Residue replacements in a nanobody designed against a YrhB family protein

The target was a YrhB family protein from Streptomyces, possibly a single domain of it: MIEESRARELAEEFAKGYSLEMEFAIMPRPPVRRGDIAYFGCQSATFLRTRNWRDMAVGGGPVAVNLVTGECRMLGADEAAEMEL

The starting nanobody, numbered sequentially rather than by an antibody scheme, was: QVQLVESGGGLVQAGDSLRLSCAASGRTFSILYMGWFRQAPGKERERVASILRTFDLIDYADSVKGRFTISRDNAKRTLYLQMNTLKPEDTAVYYCAALDTKGNPYWGQGTQVTVSS

Backbone model:
Amino acid sequence: MIEESRARELAEEFAKGYSLEMEFAIMPRPPVRRGDIAYFGCQSATFLRTRNWRDMAVGGGPVAVNLVTGECRMLGADEAAEMEL
Amino acid sequence: QVQLVESGGGLVQAGDSLRLSCAASGRTFSILYMGWFRQAPGKERERVASILRTFDLIDYADSVKGRFTISRDNAKRTLYLQMNTLKPEDTAVYYCAALDTKGNPYWGQGTQVTVSS
């Protein structure tokens, strides 16, 4: 199992490279773990700096990190809402 | 698609506490962000406190930090603002606000808080 600190590094790298149009970053908060998946809060880097809700990315769902494989995936906002994330 | 209704405002003395409530209805599962804003006469509306859905990213205005606490009851679909050590400067109409997964903002009608000396 990948340790949380390593999983966060993977999530950060994944978020940074996710979009050419908008820089995403991982929230400074603990992940939510469900089985072998760690979910890291993710948002536009601009919002995380300004905390102005007008800077929020609505498509910046949590980043899911598979703790066995290291694979990362960006959740959609509606998917995250249905999962209560 | 989302309706917000504030309650709990009133007239109190400096040093008192109040708890504001914001009841949300409609498609509330789609909300990403909720917050409290306030507007005093002759001033622009300002953010007081905010909370993101699941990762407990909470922000406060410097002027209320340490005195106000935002919280949420997901079962009741209600946002709260616990306001302690109230000052006359806190006098304002307080608004509940939300942002959904499509970026649409929603506002309540507001509740008046008046703090007298």

All structures and outcomes described here were computed, and no affinity was measured.

The first mutant carried Arg53→Met in the binder's CDR2, where arginine had rested against target Ala81. It looked like a better predicted binder than the starting design and became the reference. Methionine only grazed target Leu85, but binder Phe55 gained a backbone-to-backbone hydrogen bond with that residue. The benefit may have come from letting the loop settle against this nonpolar patch.

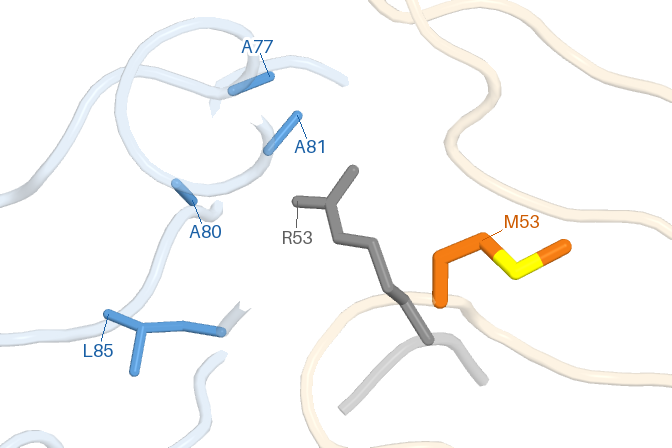
Arg53→Met near target Ala81 and Leu85, with the old side chain gray, the new one orange and target residues blue. The close-ups each come from a single predicted structure, whose polar contacts are dashed; the text follows the consensus of the predictions, so the two can differ.

Thr54→Met changed the next CDR2 residue, which lay against target Pro62. It yielded predicted binding equivalent to the reference and was not kept. Methionine reached target Met27, Gly41, Cys42 and Gly61 as well as Pro62, so there appeared to be room for a longer side chain but little reward for it.

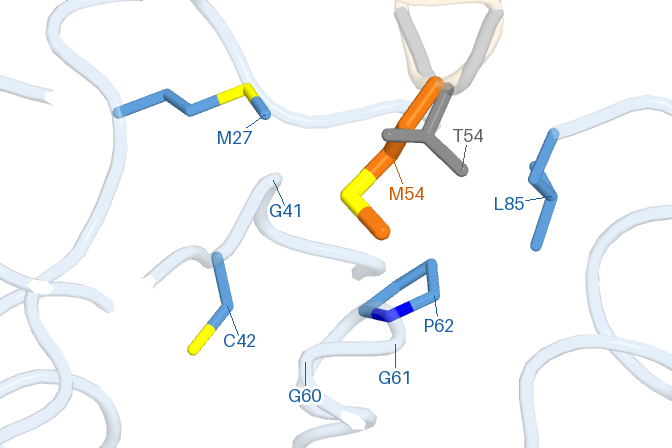
Thr54→Met with target Met27, Gly41, Cys42, Gly61 and Pro62.

Leu99→Lys altered a CDR3 residue in contact with target Trp53 and Met56. When it was introduced, predicted binding weakened, and the reference stood. Lysine preserved both contacts and hydrogen-bonded to the Trp53 backbone, while binder Phe55 reached target Arg29. The contacts did not explain the decline, although placing a charge beside nonpolar groups may have carried a cost.

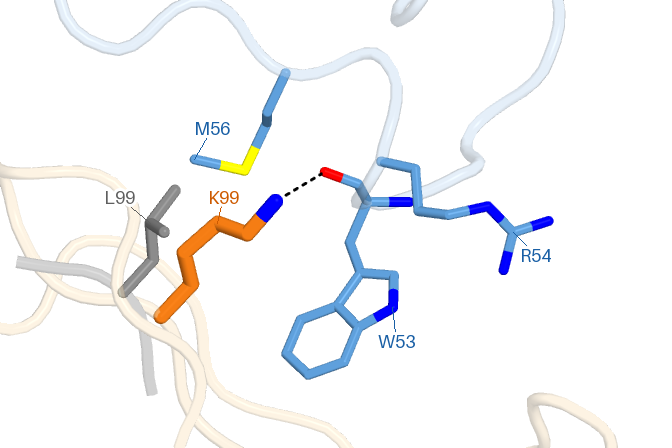
Leu99→Lys with target Trp53, Arg54 and Met56.

In CDR2, Leu57→Asn replaced a side chain that leaned on target Arg51. Its computed effect was to weaken binding greatly, and it was discarded. Asparagine hydrogen-bonded to Arg51 and touched target Met27, while binder Phe55 lost target Pro31 amid several gains elsewhere. The new polar contact probably could not make up for leucine's hydrophobic surface, which can pack along the aliphatic stem of an arginine.

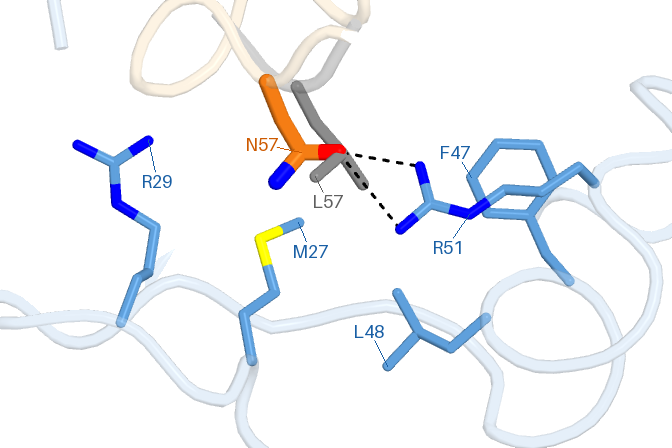
Leu57→Asn with target Met27, Arg29 and Arg51.

Pro105→Ser affected a CDR3 residue adjoining target Trp53. The modelled association was about as strong as in the reference, which was retained. Serine also touched Trp53, suggesting that the proline ring was not required for this contact.

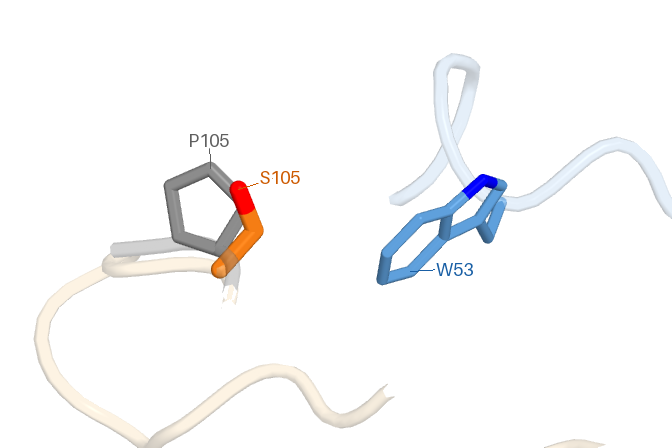
Pro105→Ser beside target Trp53.

Phe55→Asp replaced a CDR2 residue surrounded by target Pro31, Val32, Tyr39, Phe40, Gly41, Pro62 and Leu85, and joined to the last by a backbone hydrogen bond. This mutant looked like a far worse predicted binder and was dropped. Its placement on the target was too uncertain for contacts to be assigned. A largely hydrophobic pocket suits an aromatic ring, and a short carboxylate would presumably leave it underfilled while being costly to strip of water.

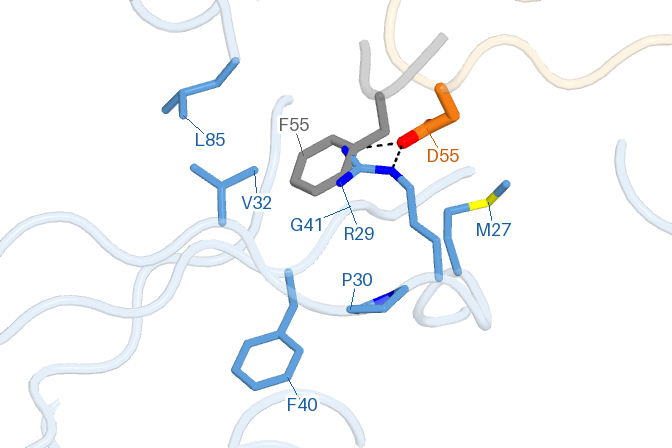
Phe55→Asp with target Val32, Phe40, Gly41 and Leu85.

Leu52→Thr shortened a CDR2 side chain that met target Met27 and Met56. It yielded a tighter predicted binder, which became the reference. Threonine kept Met27 and exchanged Met56 for target Phe47. Binder Tyr33 also reached Phe47, binder Leu32 shifted from Met56 to target Val58, and binder Phe55 gained a backbone hydrogen bond to target Arg29. The smaller residue may have let its neighbors seat better, outweighing a lost salt bridge between binder Lys102 and target Asp78.

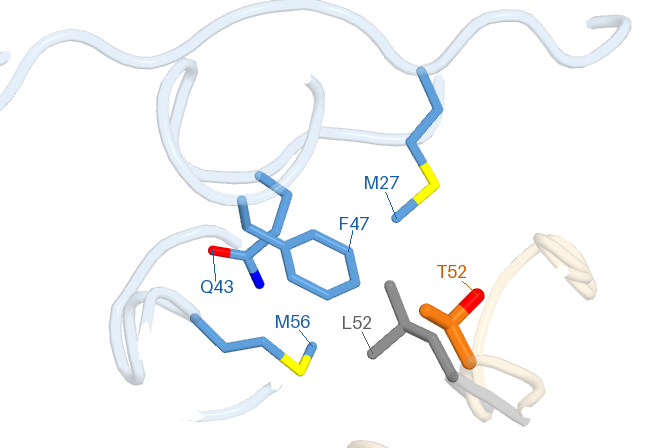
Leu52→Thr with target Met27, Phe47 and Met56.

Leu99→Lys was then applied to the new reference, in which the CDR3 leucine still touched target Trp53 and Met56. Predicted binding stayed about the same, and leucine was retained. Lysine again packed against Trp53 and bonded to its backbone, but lost Met56. Its effect thus seemed to depend on the surrounding sequence, with no advantage in either setting.

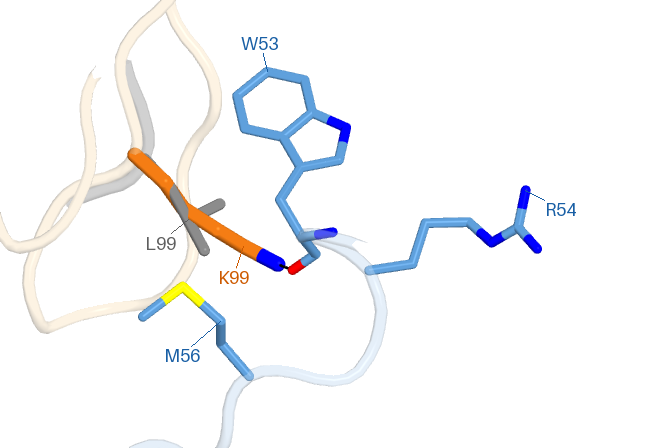
Leu99→Lys in the Thr52 background, with target Trp53 and Met56.

Thr54→Met was also repeated, with the CDR2 threonine now resting on target Leu85. It left computed binding essentially as it was and was set aside. Methionine added target Pro62 and Ala80, another indication that extra contacts from this position counted for little.

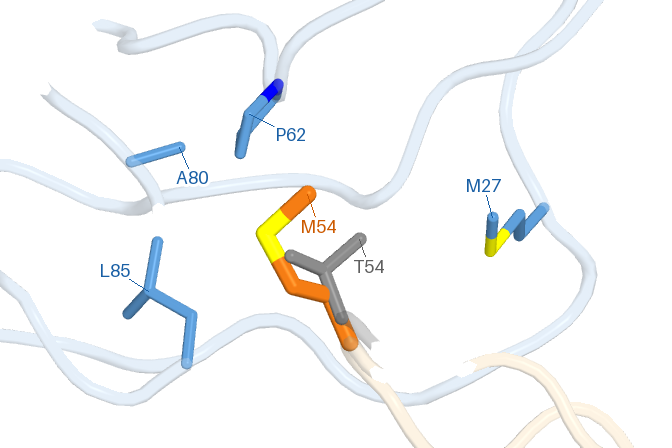
Thr54→Met in the Thr52 background, with target Pro62, Ala80 and Leu85.

Pro105→Ser was likewise revisited, the CDR3 proline still lying against target Trp53. The modelled interaction was as strong as in the reference, and proline stayed. Serine maintained the contact and binder Phe55 picked up target Arg29. Either small side chain appeared adequate here.

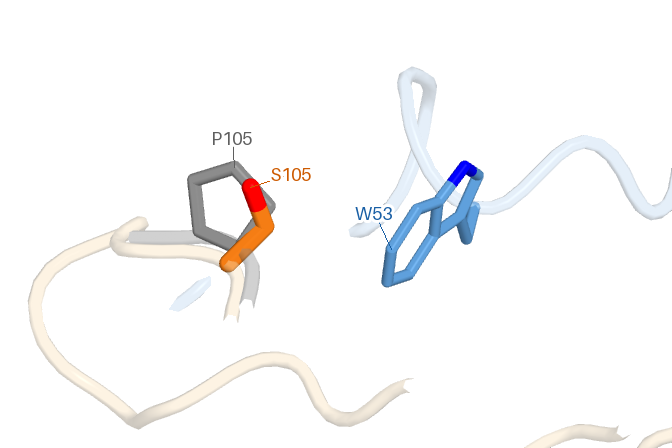
Pro105→Ser in the Thr52 background, beside target Trp53.

Gly103→Ala added a methyl group to a CDR3 residue that only brushed target Val58. The mutant looked like neither a better nor a worse predicted binder and was not adopted. Alanine remained just as peripheral, which probably explained the indifference. Elsewhere, binder Leu32 lost Val58 and binder Phe55 gained target Arg29.

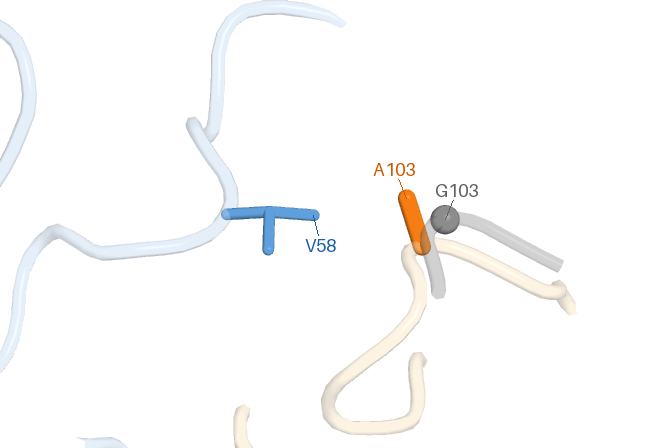
Gly103→Ala near target Val58.

Thr101→Ser removed a methyl group from a CDR3 residue in marginal contact with target Val58 and Ala77. It yielded a tighter predicted binder and was carried forward as the reference. Serine's own contacts were equally faint, but binder Ser30 in CDR1 now packed against Ala77 and hydrogen-bonded to target Asp78, and binder Thr54 reached target Pro62. The gain was probably indirect, with less bulk allowing CDR1 to approach the target helix.

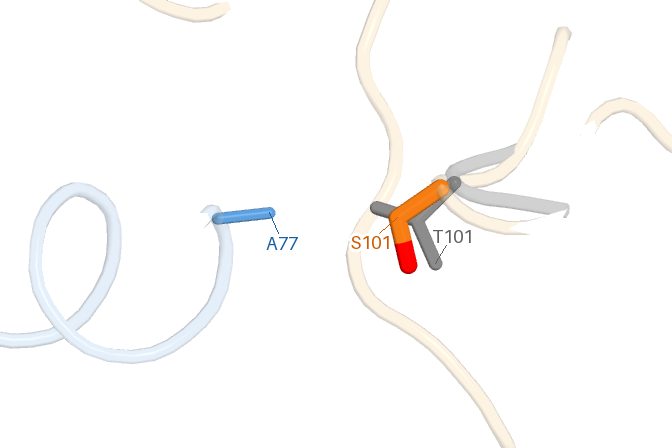
Thr101→Ser near target Ala77.

Lys102→Arg exchanged basic residues at a CDR3 position that scarcely reached target Val58. With this replacement, predicted binding stayed about the same, and the reference was unchanged. Arginine made the same glancing contact and formed no salt bridge, so it apparently had nothing to add.

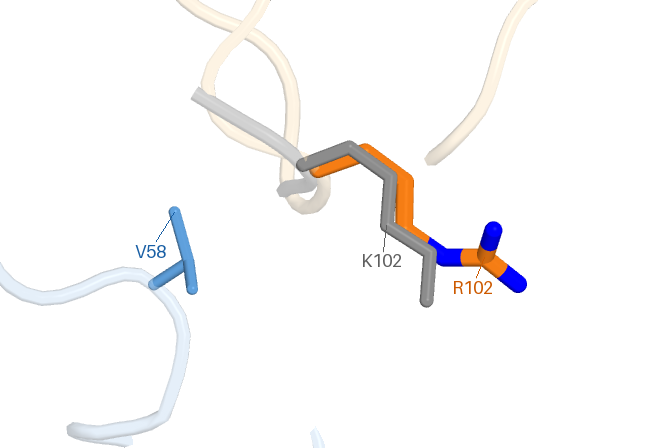
Lys102→Arg near target Val58.

Asp59→Ser replaced a CDR2 residue that packed against target Arg51 and formed a salt bridge with it. The computed effect was weaker binding, so aspartate was kept. Serine and the backbone of binder Ile58 both hydrogen-bonded to Arg51, but binder framework Arg47 lost its bond to the Arg51 backbone, and binder Thr54 left target Pro62. Neutral hydrogen bonds seemed an incomplete substitute for the charge pair.

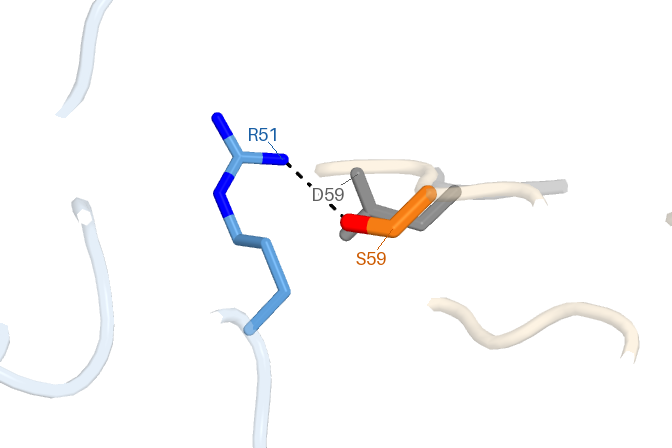
Asp59→Ser with target Arg51.

In CDR1, Tyr33→Gln replaced a ring that contacted target Phe47, Trp53 and Met56. The modelled association was much weaker than in the reference, and the mutant was rejected. Glutamine kept Phe47 and Met56 but lost Trp53. Binder Ser30 also lost target Ala77 and Asp78, and binder Arg47 its bond to target Arg51. The broad aromatic ring had probably bridged this hydrophobic cluster and steadied the interface on either side.

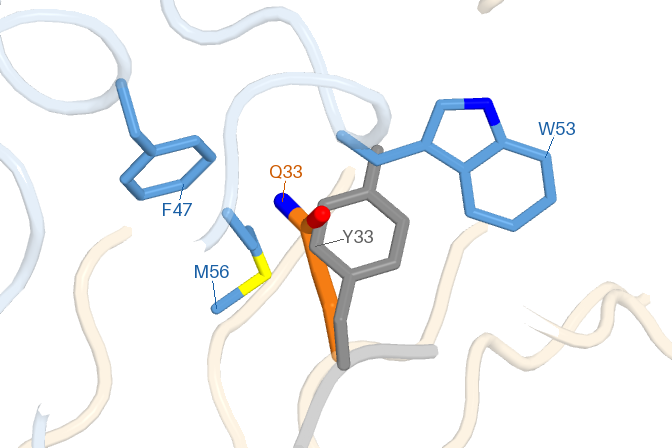
Tyr33→Gln with target Phe47, Trp53 and Met56.

Met53→Arg restored the original CDR2 residue in place of a methionine that just reached target Leu85. It looked like a worse predicted binder, and methionine was retained. Arginine packed against target Ala81 and hydrogen-bonded to the Leu85 backbone. Among other rearrangements, however, binder Ser30, Phe37 and Thr52 lost their packing against target Ala77, Trp53 and Met27, respectively. As in the first mutant, arginine's closer contact seemed to come at the expense of the wider fit.

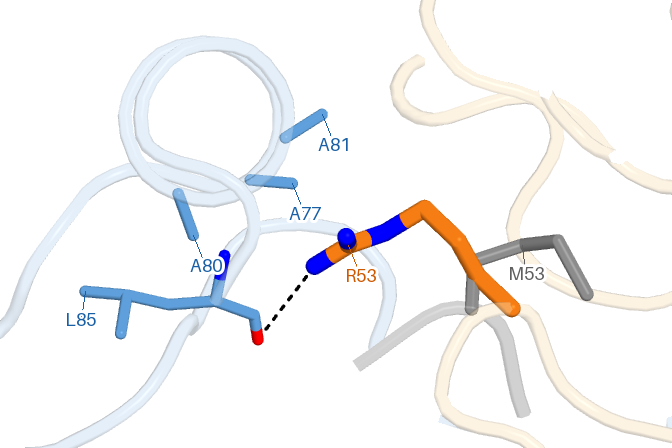
Met53→Arg near target Ala81 and Leu85.

Leu99→Pro changed the CDR3 residue lying against target Trp53 and Met56. It yielded a far looser predicted binder and was not kept. Proline touched only Trp53, while binder Trp107 lost that residue, binder Ser30 its hydrogen bond to target Asp78, and binder Thr54 its contact with target Pro62. Because lysine had once lost Met56 without penalty, proline's constraint on the CDR3 backbone was the likelier cause.

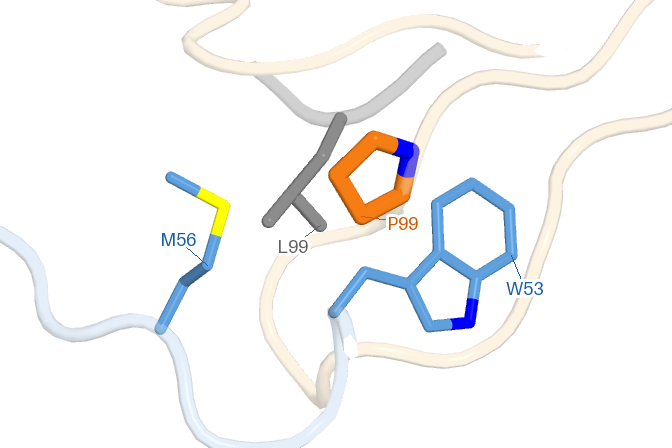
Leu99→Pro with target Trp53 and Met56.

The best design overall combined Leu52→Thr/Arg53→Met/Thr101→Ser. It had a confidently modelled interface and was predicted to bind far better than the starting nanobody. Its sequence was: QVQLVESGGGLVQAGDSLRLSCAASGRTFSILYMGWFRQAPGKERERVASITMTFDLIDYADSVKGRFTISRDNAKRTLYLQMNTLKPEDTAVYYCAALDSKGNPYWGQGTQVTVSS

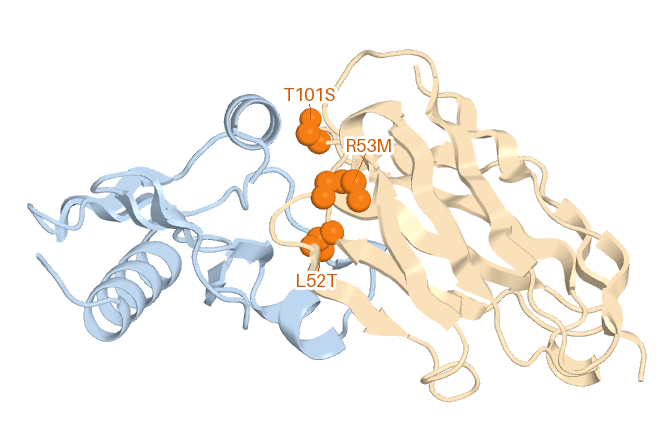
The final complex, with the target pale blue, the binder pale orange and the side chains that differ from the start as orange spheres.

Taken together, the predictions favored a binder with two aromatic anchors: Phe55 in the pocket lined by target Val32, Tyr39, Phe40, Pro62 and Leu85, and Tyr33 across target Phe47, Trp53 and Met56. Binder Phe37, Ala97, Leu99, Pro105 and Trp107 completed a largely nonpolar surround for target Trp53. Target Arg51 was best served by hydrophobic packing from binder Leu57 and a negative charge from Asp59, with binder Arg47 bonding to its backbone.

Around these contacts, the predictions preferred small hydroxyl-bearing residues at binder positions 52 and 101 and methionine over arginine at 53, apparently because they let neighbors such as Ser30 and Phe55 fit better. The replacements tried at binder positions 54, 102, 103 and 105 made little difference, and lysine at 99 was neutral at best. The changes to avoid, by these predictions, were polar or charged substitutes for binder Tyr33, Phe55 or Leu57, loss of the charge at 59, and proline at 99.